Student: The nanobody covers a surface made mostly of loops on the enamine deaminase RidA, from the Terrabacteria group.

The target sequence is: MTTTVHTPDAVLPVGPFPQAVHAGEFLFISGTVPYDSVTEQVVPGGVEEQTAHVMGSIRAILEAAGATMDNLVKVTIHMKDVDDWHRMNAVYQTFFGEYKPARMTMQAPPPLGFLVDIDAIAHLPAE

The starting nanobody is: QVQLVESGGGLVQPGGSLRLSCVASGFTFSSDTTFSIGWFRQAPGKEREGLSRISISRYGITSYSDSVKGRFTISRDNAKNTVYLQMNSLKPEDTAVYYCARLEYDTPTLELYSYWGQGTQVTVSS

The two are predicted to dock like this:
Amino acid sequence: MTTTVHTPDAVLPVGPFPQAVHAGEFLFISGTVPYDSVTEQVVPGGVEEQTAHVMGSIRAILEAAGATMDNLVKVTIHMKDVDDWHRMNAVYQTFFGEYKPARMTMQAPPPLGFLVDIDAIAHLPAE
Amino acid sequence: QVQLVESGGGLVQPGGSLRLSCVASGFTFSSDTTFSIGWFRQAPGKEREGLSRISISRYGITSYSDSVKGRFTISRDNAKNTVYLQMNSLKPEDTAVYYCARLEYDTPTLELYSYWGQGTQVTVSS
């Protein structure tokens, strides 16, 4: 069975897709961007602020599904400018303890001036 | 029925302050975690502008547009089913009708539904 996940505590969907889909033992989190659908603006600031906003949204989505950041098994990060790599990582790492998921990072310019766009997969063990 | 009623508008000089209220009825803030309350404004001949949002959850996540960040503050009182917009350092450009709205996302249809108040006029003039 598949179900969708939604929380008002994360970036509201910016297109015809949910914040996440729960399928079997996995949660597939959509590309999460530093945007506010009410103000119709990119989150202001640099890569630090935008990374924090995106990661905070992902955390909220996980919590709405009954999970935590420790359930993440894969993260994919698209960056506008990989020269921001170390600044992005400095914020990213603050969302994890000792365990960190597998990750892919690439330079690909997101639309509307986003500096980062992140999707993820969580493993939700059967209860 | 879902209803939202704005109040607290009026005439104010540049640099002044106002506090708007958005009182909700037909639902309660503490029983539903699938919506946000937003503040919007519309001046004559202009498109409606979203100013601020607060999620109605235990976390109360807020956001602000660049045009108001640092001058306006959104807050809530769940016991009174009320969301506030504290507006400081008001400018003539802030003159508009101000609306609050309940924003609810329907996951089956992937659509955002809005329930709007009637609005309250704010006029900033010297």
């Amino acid at each position: 069975m598949t179900t969708t996940v939604h929380t008002p505590d994360a970036v509201l969907p910016v297109g015809p897709f949910p914040q996440a889909v729960h399928a079997g033992e996995f949660l597939f989190i959509s590309g999460t961007v530093p945007y506010d659908s009410v103000t119709e603006q990119v989150v202001p600031g640099g890569v630090e602020e935008q990374t924090a906003h995106v990661m905070g949204s992902i955390r909220a989505i996980l919590e709405a599904a009954g999970a935590t950041m420790d359930n993440l098994v894969k993260v994919t990060i698209h960056m506008k400018d990989v020269d921001d790599w170390h600044r992005m990582n400095a914020v990213y790492q603050t969302f994890f303890g000792e365990y960190k998921p597998a990750r892919m990072t690439m330079q690909a310019p997101p639309p509307l001036g986003f500096l980062v766009d992140i999707d993820a997969i969580a493993h939700l063990p059967a209860e | 029925q879902v209803q939202l009623v704005e109040s607290g508008g009026g005439l104010v000089q540049p640099g002044g302050s106002l506090r708007l209220s958005c009182v909700a009825s037909g639902f309660t803030f503490s029983s539903d975690t699938t919506f946000s309350i937003g503040w919007f404004r519309q001046a004559p001949g202009k498109e409606r502008e979203g100013l601020s949002r607060i999620s109605i959850s235990r976390y109360g996540i807020t956001s602000y547009s660049d045009s108001v960040k640092g001058r306006f503050t959104i807050s809530r009182d769940n016991a009174k089913n009320t969301v506030y917009l504290q507006m400081n350092s008001l400018k003539p450009e802030d003159t508009a009708v101000y609306y609050c709205a309940r924003l609810e996302y329907d996951t089956p249809t992937l659509e955002l539904y809005s329930y709007w108040g009637q609005g309250t006029q704010v006029t900033v003039s010297s």

What meets what?

Tutor: Binder R53 hydrogen-bonds to the backbone of target P8 and forms a salt bridge with D36. Binder S55, S57, Y59 and I61, also in CDR2, surround target D9, while CDR3 rests against target H6, P13, P18 and V38. Numbering runs sequentially along each chain, without an antibody scheme. All structures and outcomes here are computed predictions, not measurements.

Student: What does T34D + P108V do?

Tutor: It is expected to enhance affinity and becomes the baseline for further mutations. Binder position 34, in CDR1, only grazes target H6 and P8 either way, and 108, in CDR3, has no stable contact. Binder Y105 gains a hydrogen bond to the target's F17 backbone, so the benefit may be indirect.

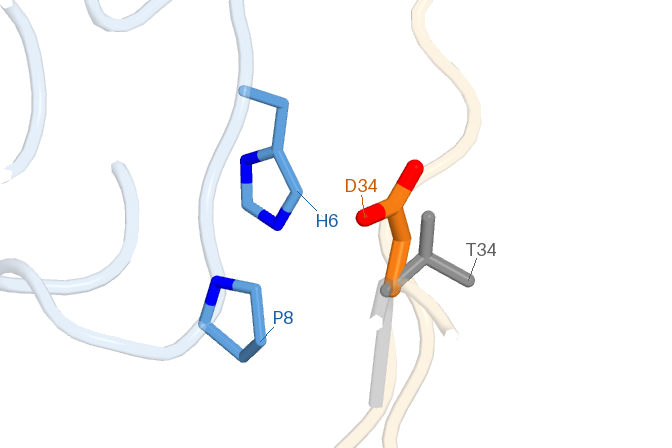
T34D near target H6 and P8, with the old side chain gray, the new one orange and target residues blue. Dashes in these pictures mark polar contacts in a single prediction; a bond that most other predictions lack is treated as absent in the text.

Student: And S57R + I61K?

Tutor: That is expected to hurt badly. In the baseline, S57 hydrogen-bonds to target D9 and I61 lies against it, but the variant cannot be placed reliably. Positive charges look attractive beside an aspartate, yet these long side chains may not fit around it.

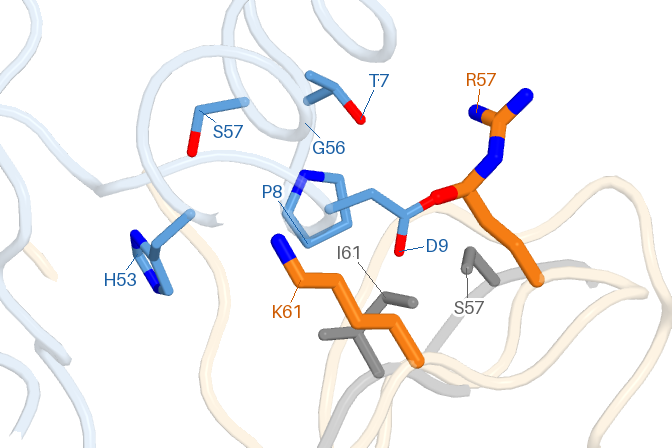
S57R + I61K with target P8, D9 and H53.

Student: How about S36E + L110Y?

Tutor: Affinity is expected to fall sharply. Binder S36 skims target P8, and L110 sits against target P16 and P18. No dependable pose emerges for the variant, so crowding by either larger residue is only a guess.

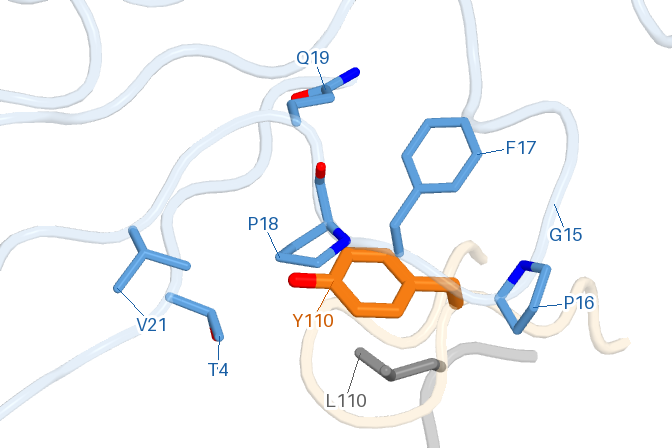
L110Y laid onto the baseline pose, near target P16, F17 and P18.

Student: What happens with R53K + T107V?

Tutor: It is expected to reduce affinity greatly, with no trustworthy pose. Baseline R53 bonds to the target's P8 backbone and touches L12 and V38, whereas binder T107 only brushes target T4 and H6. Lysine keeps the charge but lacks arginine's flat, branched hydrogen-bonding group, which may matter here.

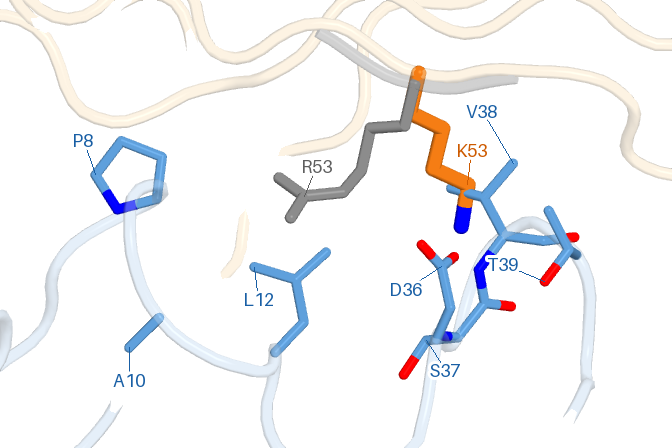
R53K overlaid on the baseline pose, among target P8, L12, D36 and V38.

Student: And R53L + Y105N?

Tutor: This too is expected to hurt severely, and its placement is uncertain. Leucine cannot supply R53's side-chain bond to target P8, and asparagine lacks the ring that Y105 lays against target H6 and P13. Either loss could be responsible.

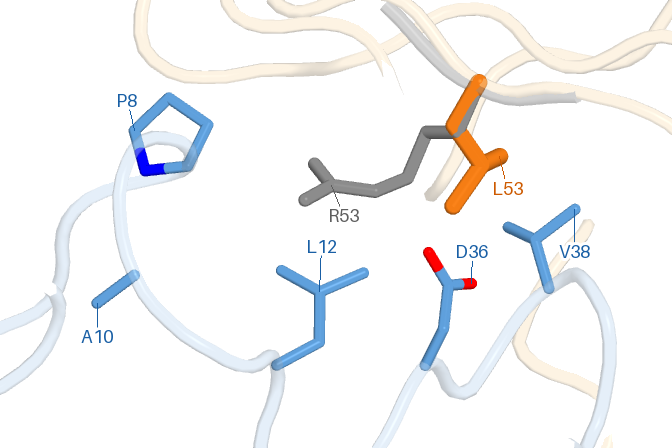
R53L laid onto the baseline pose, near target P8, L12 and V38.

Student: What about S55M + T107L?

Tutor: A large drop in affinity is expected, and no convincing complex emerges. Binder S55 nestles against target P8 and hydrogen-bonds to D9. Methionine is bulkier and has no hydroxyl, making it a likelier cause than the change at the peripheral T107.

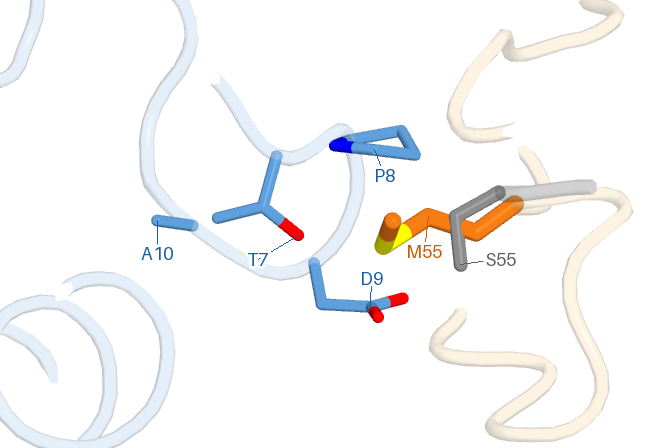
S55M overlaid on the baseline pose, beside target P8 and D9.

Student: How does T33S + Y105F fare?

Tutor: It is expected to help, and it becomes the baseline. Binder position 33 stays marginal to target P8. F105 gives up tyrosine's bond to the target's F17 backbone, but keeps H6 and P13 and adds P18, while binder L110 gains target F17. Nonpolar packing may suit this proline-rich patch better than the hydroxyl does.

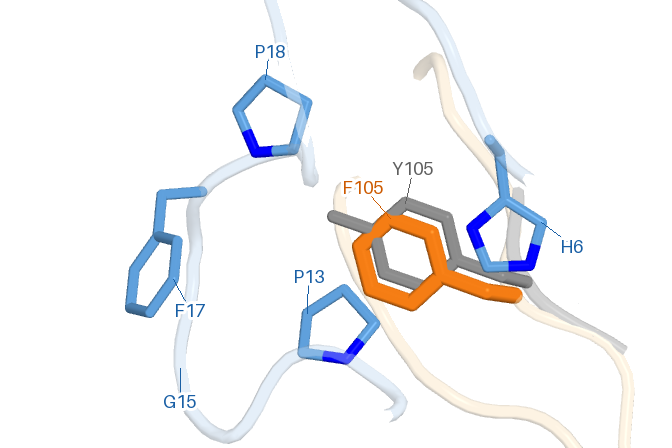
Y105F among target H6, P13, F17 and P18.

Student: And D34E + G60Y?

Tutor: That pair is expected to reduce affinity markedly. The longer E34 reaches target P8 but brings its negative charge close to D9, which suggests repulsion. G60 grazes target D9, while Y60 finds no lasting partner. Binder S55 and L103 also lose packing against target D9 and V38, respectively, although binder D66 gains some with target Q41.

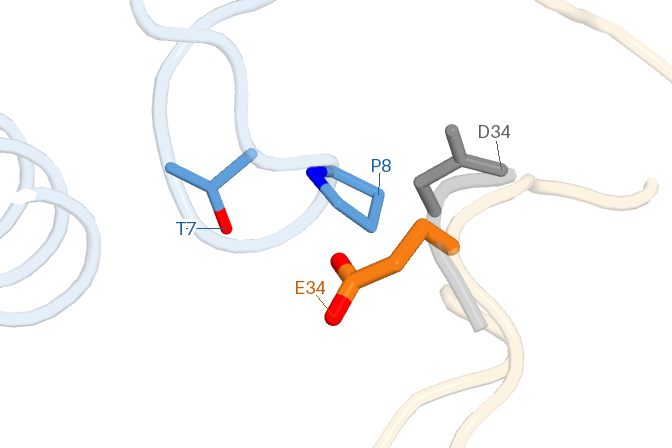
D34E beside target T7 and P8.

Student: What does F35M + F105L do?

Tutor: It is expected to hurt a great deal, leaving the pose unresolved. Baseline F105 covers target H6, P13 and P18. F35 hardly reaches target P8, but might support the binder's own loops, so either ring could matter.

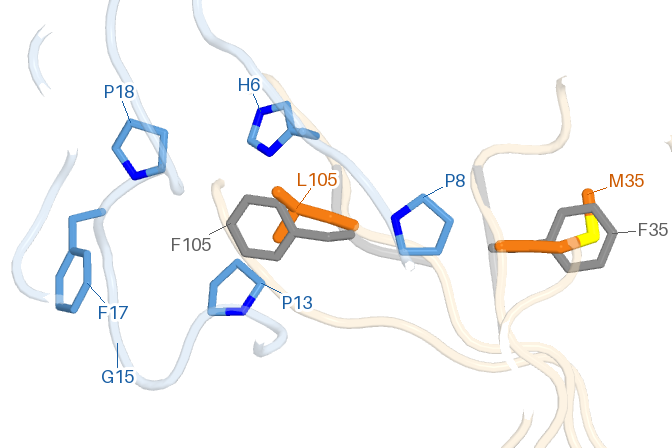
F35M + F105L with target H6, P8, P13 and P18.

Student: And T107Q + L112D?

Tutor: Much weaker binding is expected. Binder T107 lightly touches target T4 and H6, as L112 does target L12 and S37. With no reliable pose for the variant, such faint contacts do not explain the result.

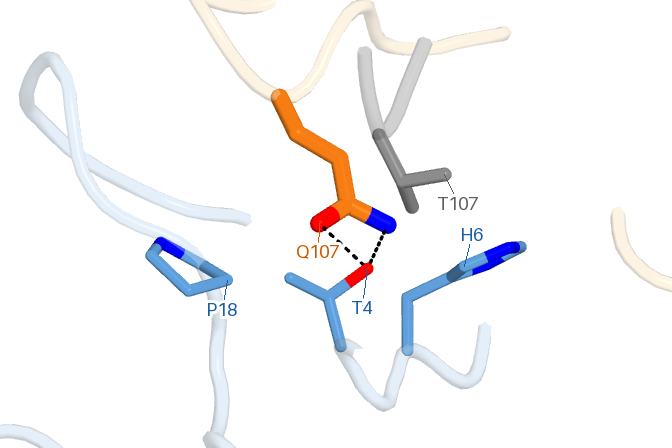
T107Q near target T4, H6 and P18.

Student: What about S57G + S114F?

Tutor: This variant is expected to enhance affinity and is the new baseline. G57 loses serine's hydrogen bond to target D9, but the backbones of binder R58 and Y59 now bond to that aspartate, and binder R53 gains packing against target D36. Glycine may let the loop wrap D9 more closely. Binder position 114 makes no persistent contact either way, though it could contribute indirectly.

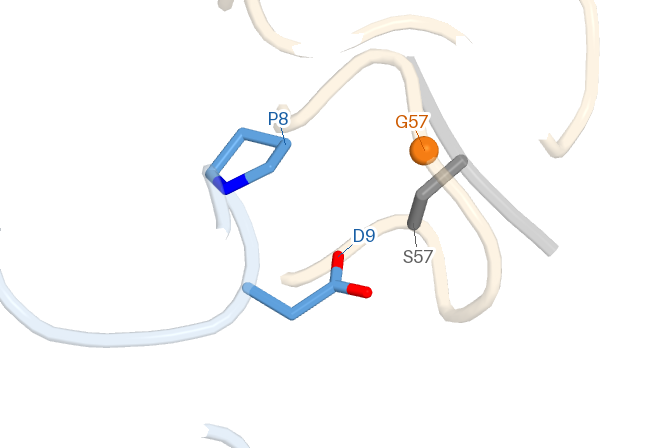
S57G beside target P8 and D9.

Student: How does I61Y + L110A compare?

Tutor: It is expected to hurt. Y61 keeps target D9 and adds packing and a hydrogen bond with target H53, while binder R53 gains target A10 and L12. However, A110 holds only target P16, dropping F17 and P18, and binder T107 loses its packing on target H6. The CDR3 losses seem to outweigh the gains.

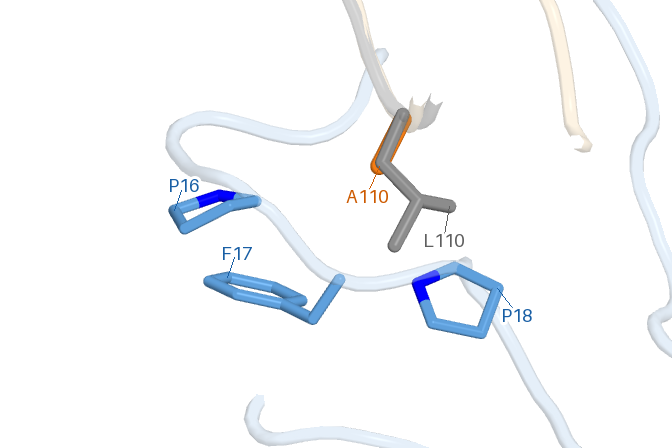
L110A with target P16, F17 and P18.

Student: And F105Y + L110G?

Tutor: Lower affinity is expected. Either ring at binder position 105 meets target H6 and P13, but G110 loses leucine's hold on target P16, F17 and P18. That points again to the value of a nonpolar side chain there.

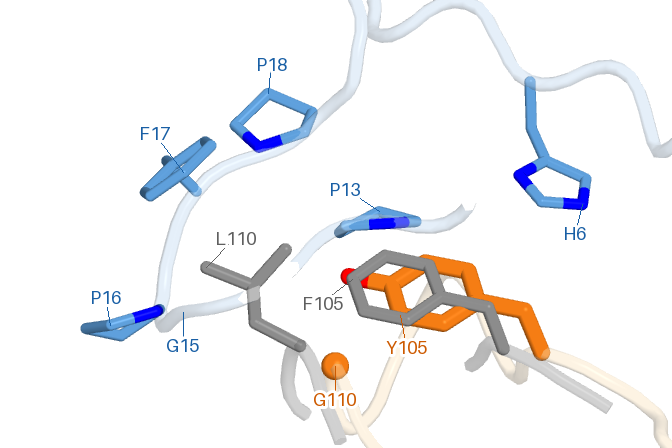
F105Y + L110G with target H6, P13, P16, F17 and P18.

Student: What about D34N + F105Y?

Tutor: It is expected to reduce affinity. N34 remains at the fringe, brushing target T7 as well as H6 and P8. Y105 keeps target H6 and P13 and adds a bond to the F17 backbone, so the contacts offer no clear reason for the decline.

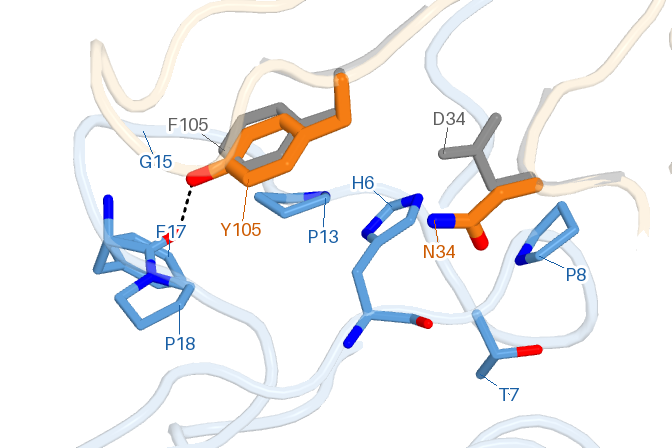
D34N + F105Y with target H6, T7, P8, P13 and F17.

Student: And D34I + L103E?

Tutor: That is expected to hurt considerably. I34 stays peripheral, while E103 trades leucine's contact with target V38 for L12 and a hydrogen bond to S37. Binder R53 loses its salt bridge and packing with target D36, and binder L110 loses target P18. The new carboxylate may disturb the charge pairing around R53.

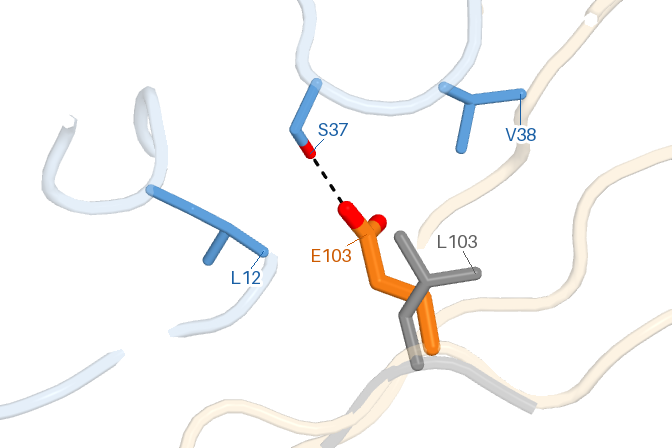
L103E among target L12, S37 and V38.

Student: What does R53Y + L103I do?

Tutor: It is expected to weaken binding greatly. I103 still meets target V38, and Y53 still lies against target D36 and V38, but the salt bridge and the bond to P8 disappear. Binder S63 also loses packing with target D36. Bulk apparently cannot replace arginine's polar interactions.

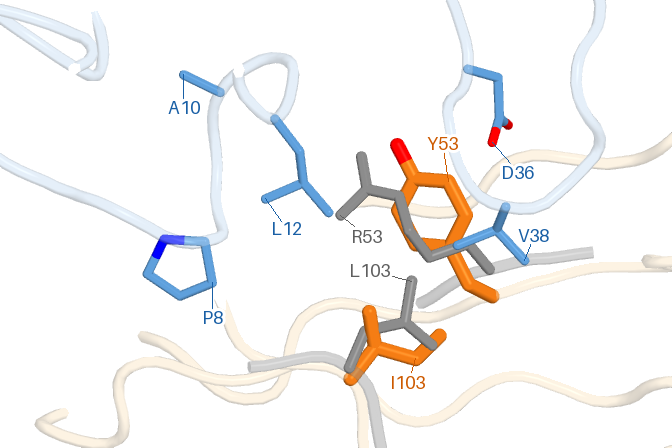
R53Y + L103I with target P8, D36 and V38.

Student: And S33T + F105L?

Tutor: This pair is expected to hurt. Binder position 33 still skims target P8, and L105 keeps target H6 and P13. The unchanged partners leave the cause open, though a flat ring may fit them better.

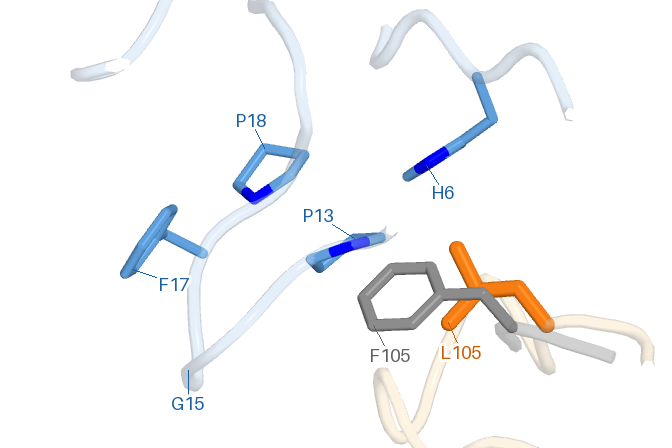
F105L near target H6, P13 and P18.

Student: Which design comes out best overall?

Tutor: The one carrying T33S + T34D + S57G + Y105F + P108V + S114F, which is expected to bind far better than the start and has a confidently predicted interface.

Its sequence is: QVQLVESGGGLVQPGGSLRLSCVASGFTFSSDSDFSIGWFRQAPGKEREGLSRISIGRYGITSYSDSVKGRFTISRDNAKNTVYLQMNSLKPEDTAVYYCARLEFDTVTLELYFYWGQGTQVTVSS

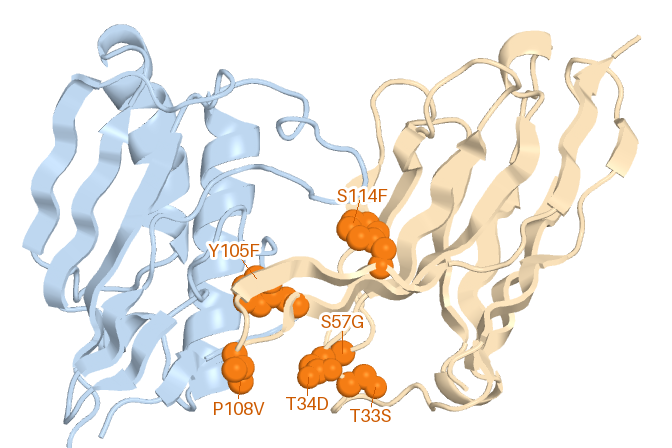
The final complex, with the target pale blue, the binder pale orange and side chains that differ from the start as orange spheres.

Student: So what does this target want from a binder?

Tutor: The mutations come in pairs, so individual preferences are inferences. The predictions favor arginine at binder position 53, linking target D36 and the P8 backbone. Around target D9, they favor a compact CDR2, with serine at 55, glycine at 57 and backbone hydrogen bonds from 58 and 59.

In CDR3 they favor nonpolar side chains: L103 against target V38, F105 against target H6 and P13, and L110 across target P16, F17 and P18. The binder's framework adds F40, S63, S65 and D66 along the target loop from D36 to Q41, and aspartate fares best at the peripheral binder position 34.

They argue against replacing R53, crowding target D9 with long side chains or another negative charge, putting an acid at binder position 103, or shrinking F105 or L110.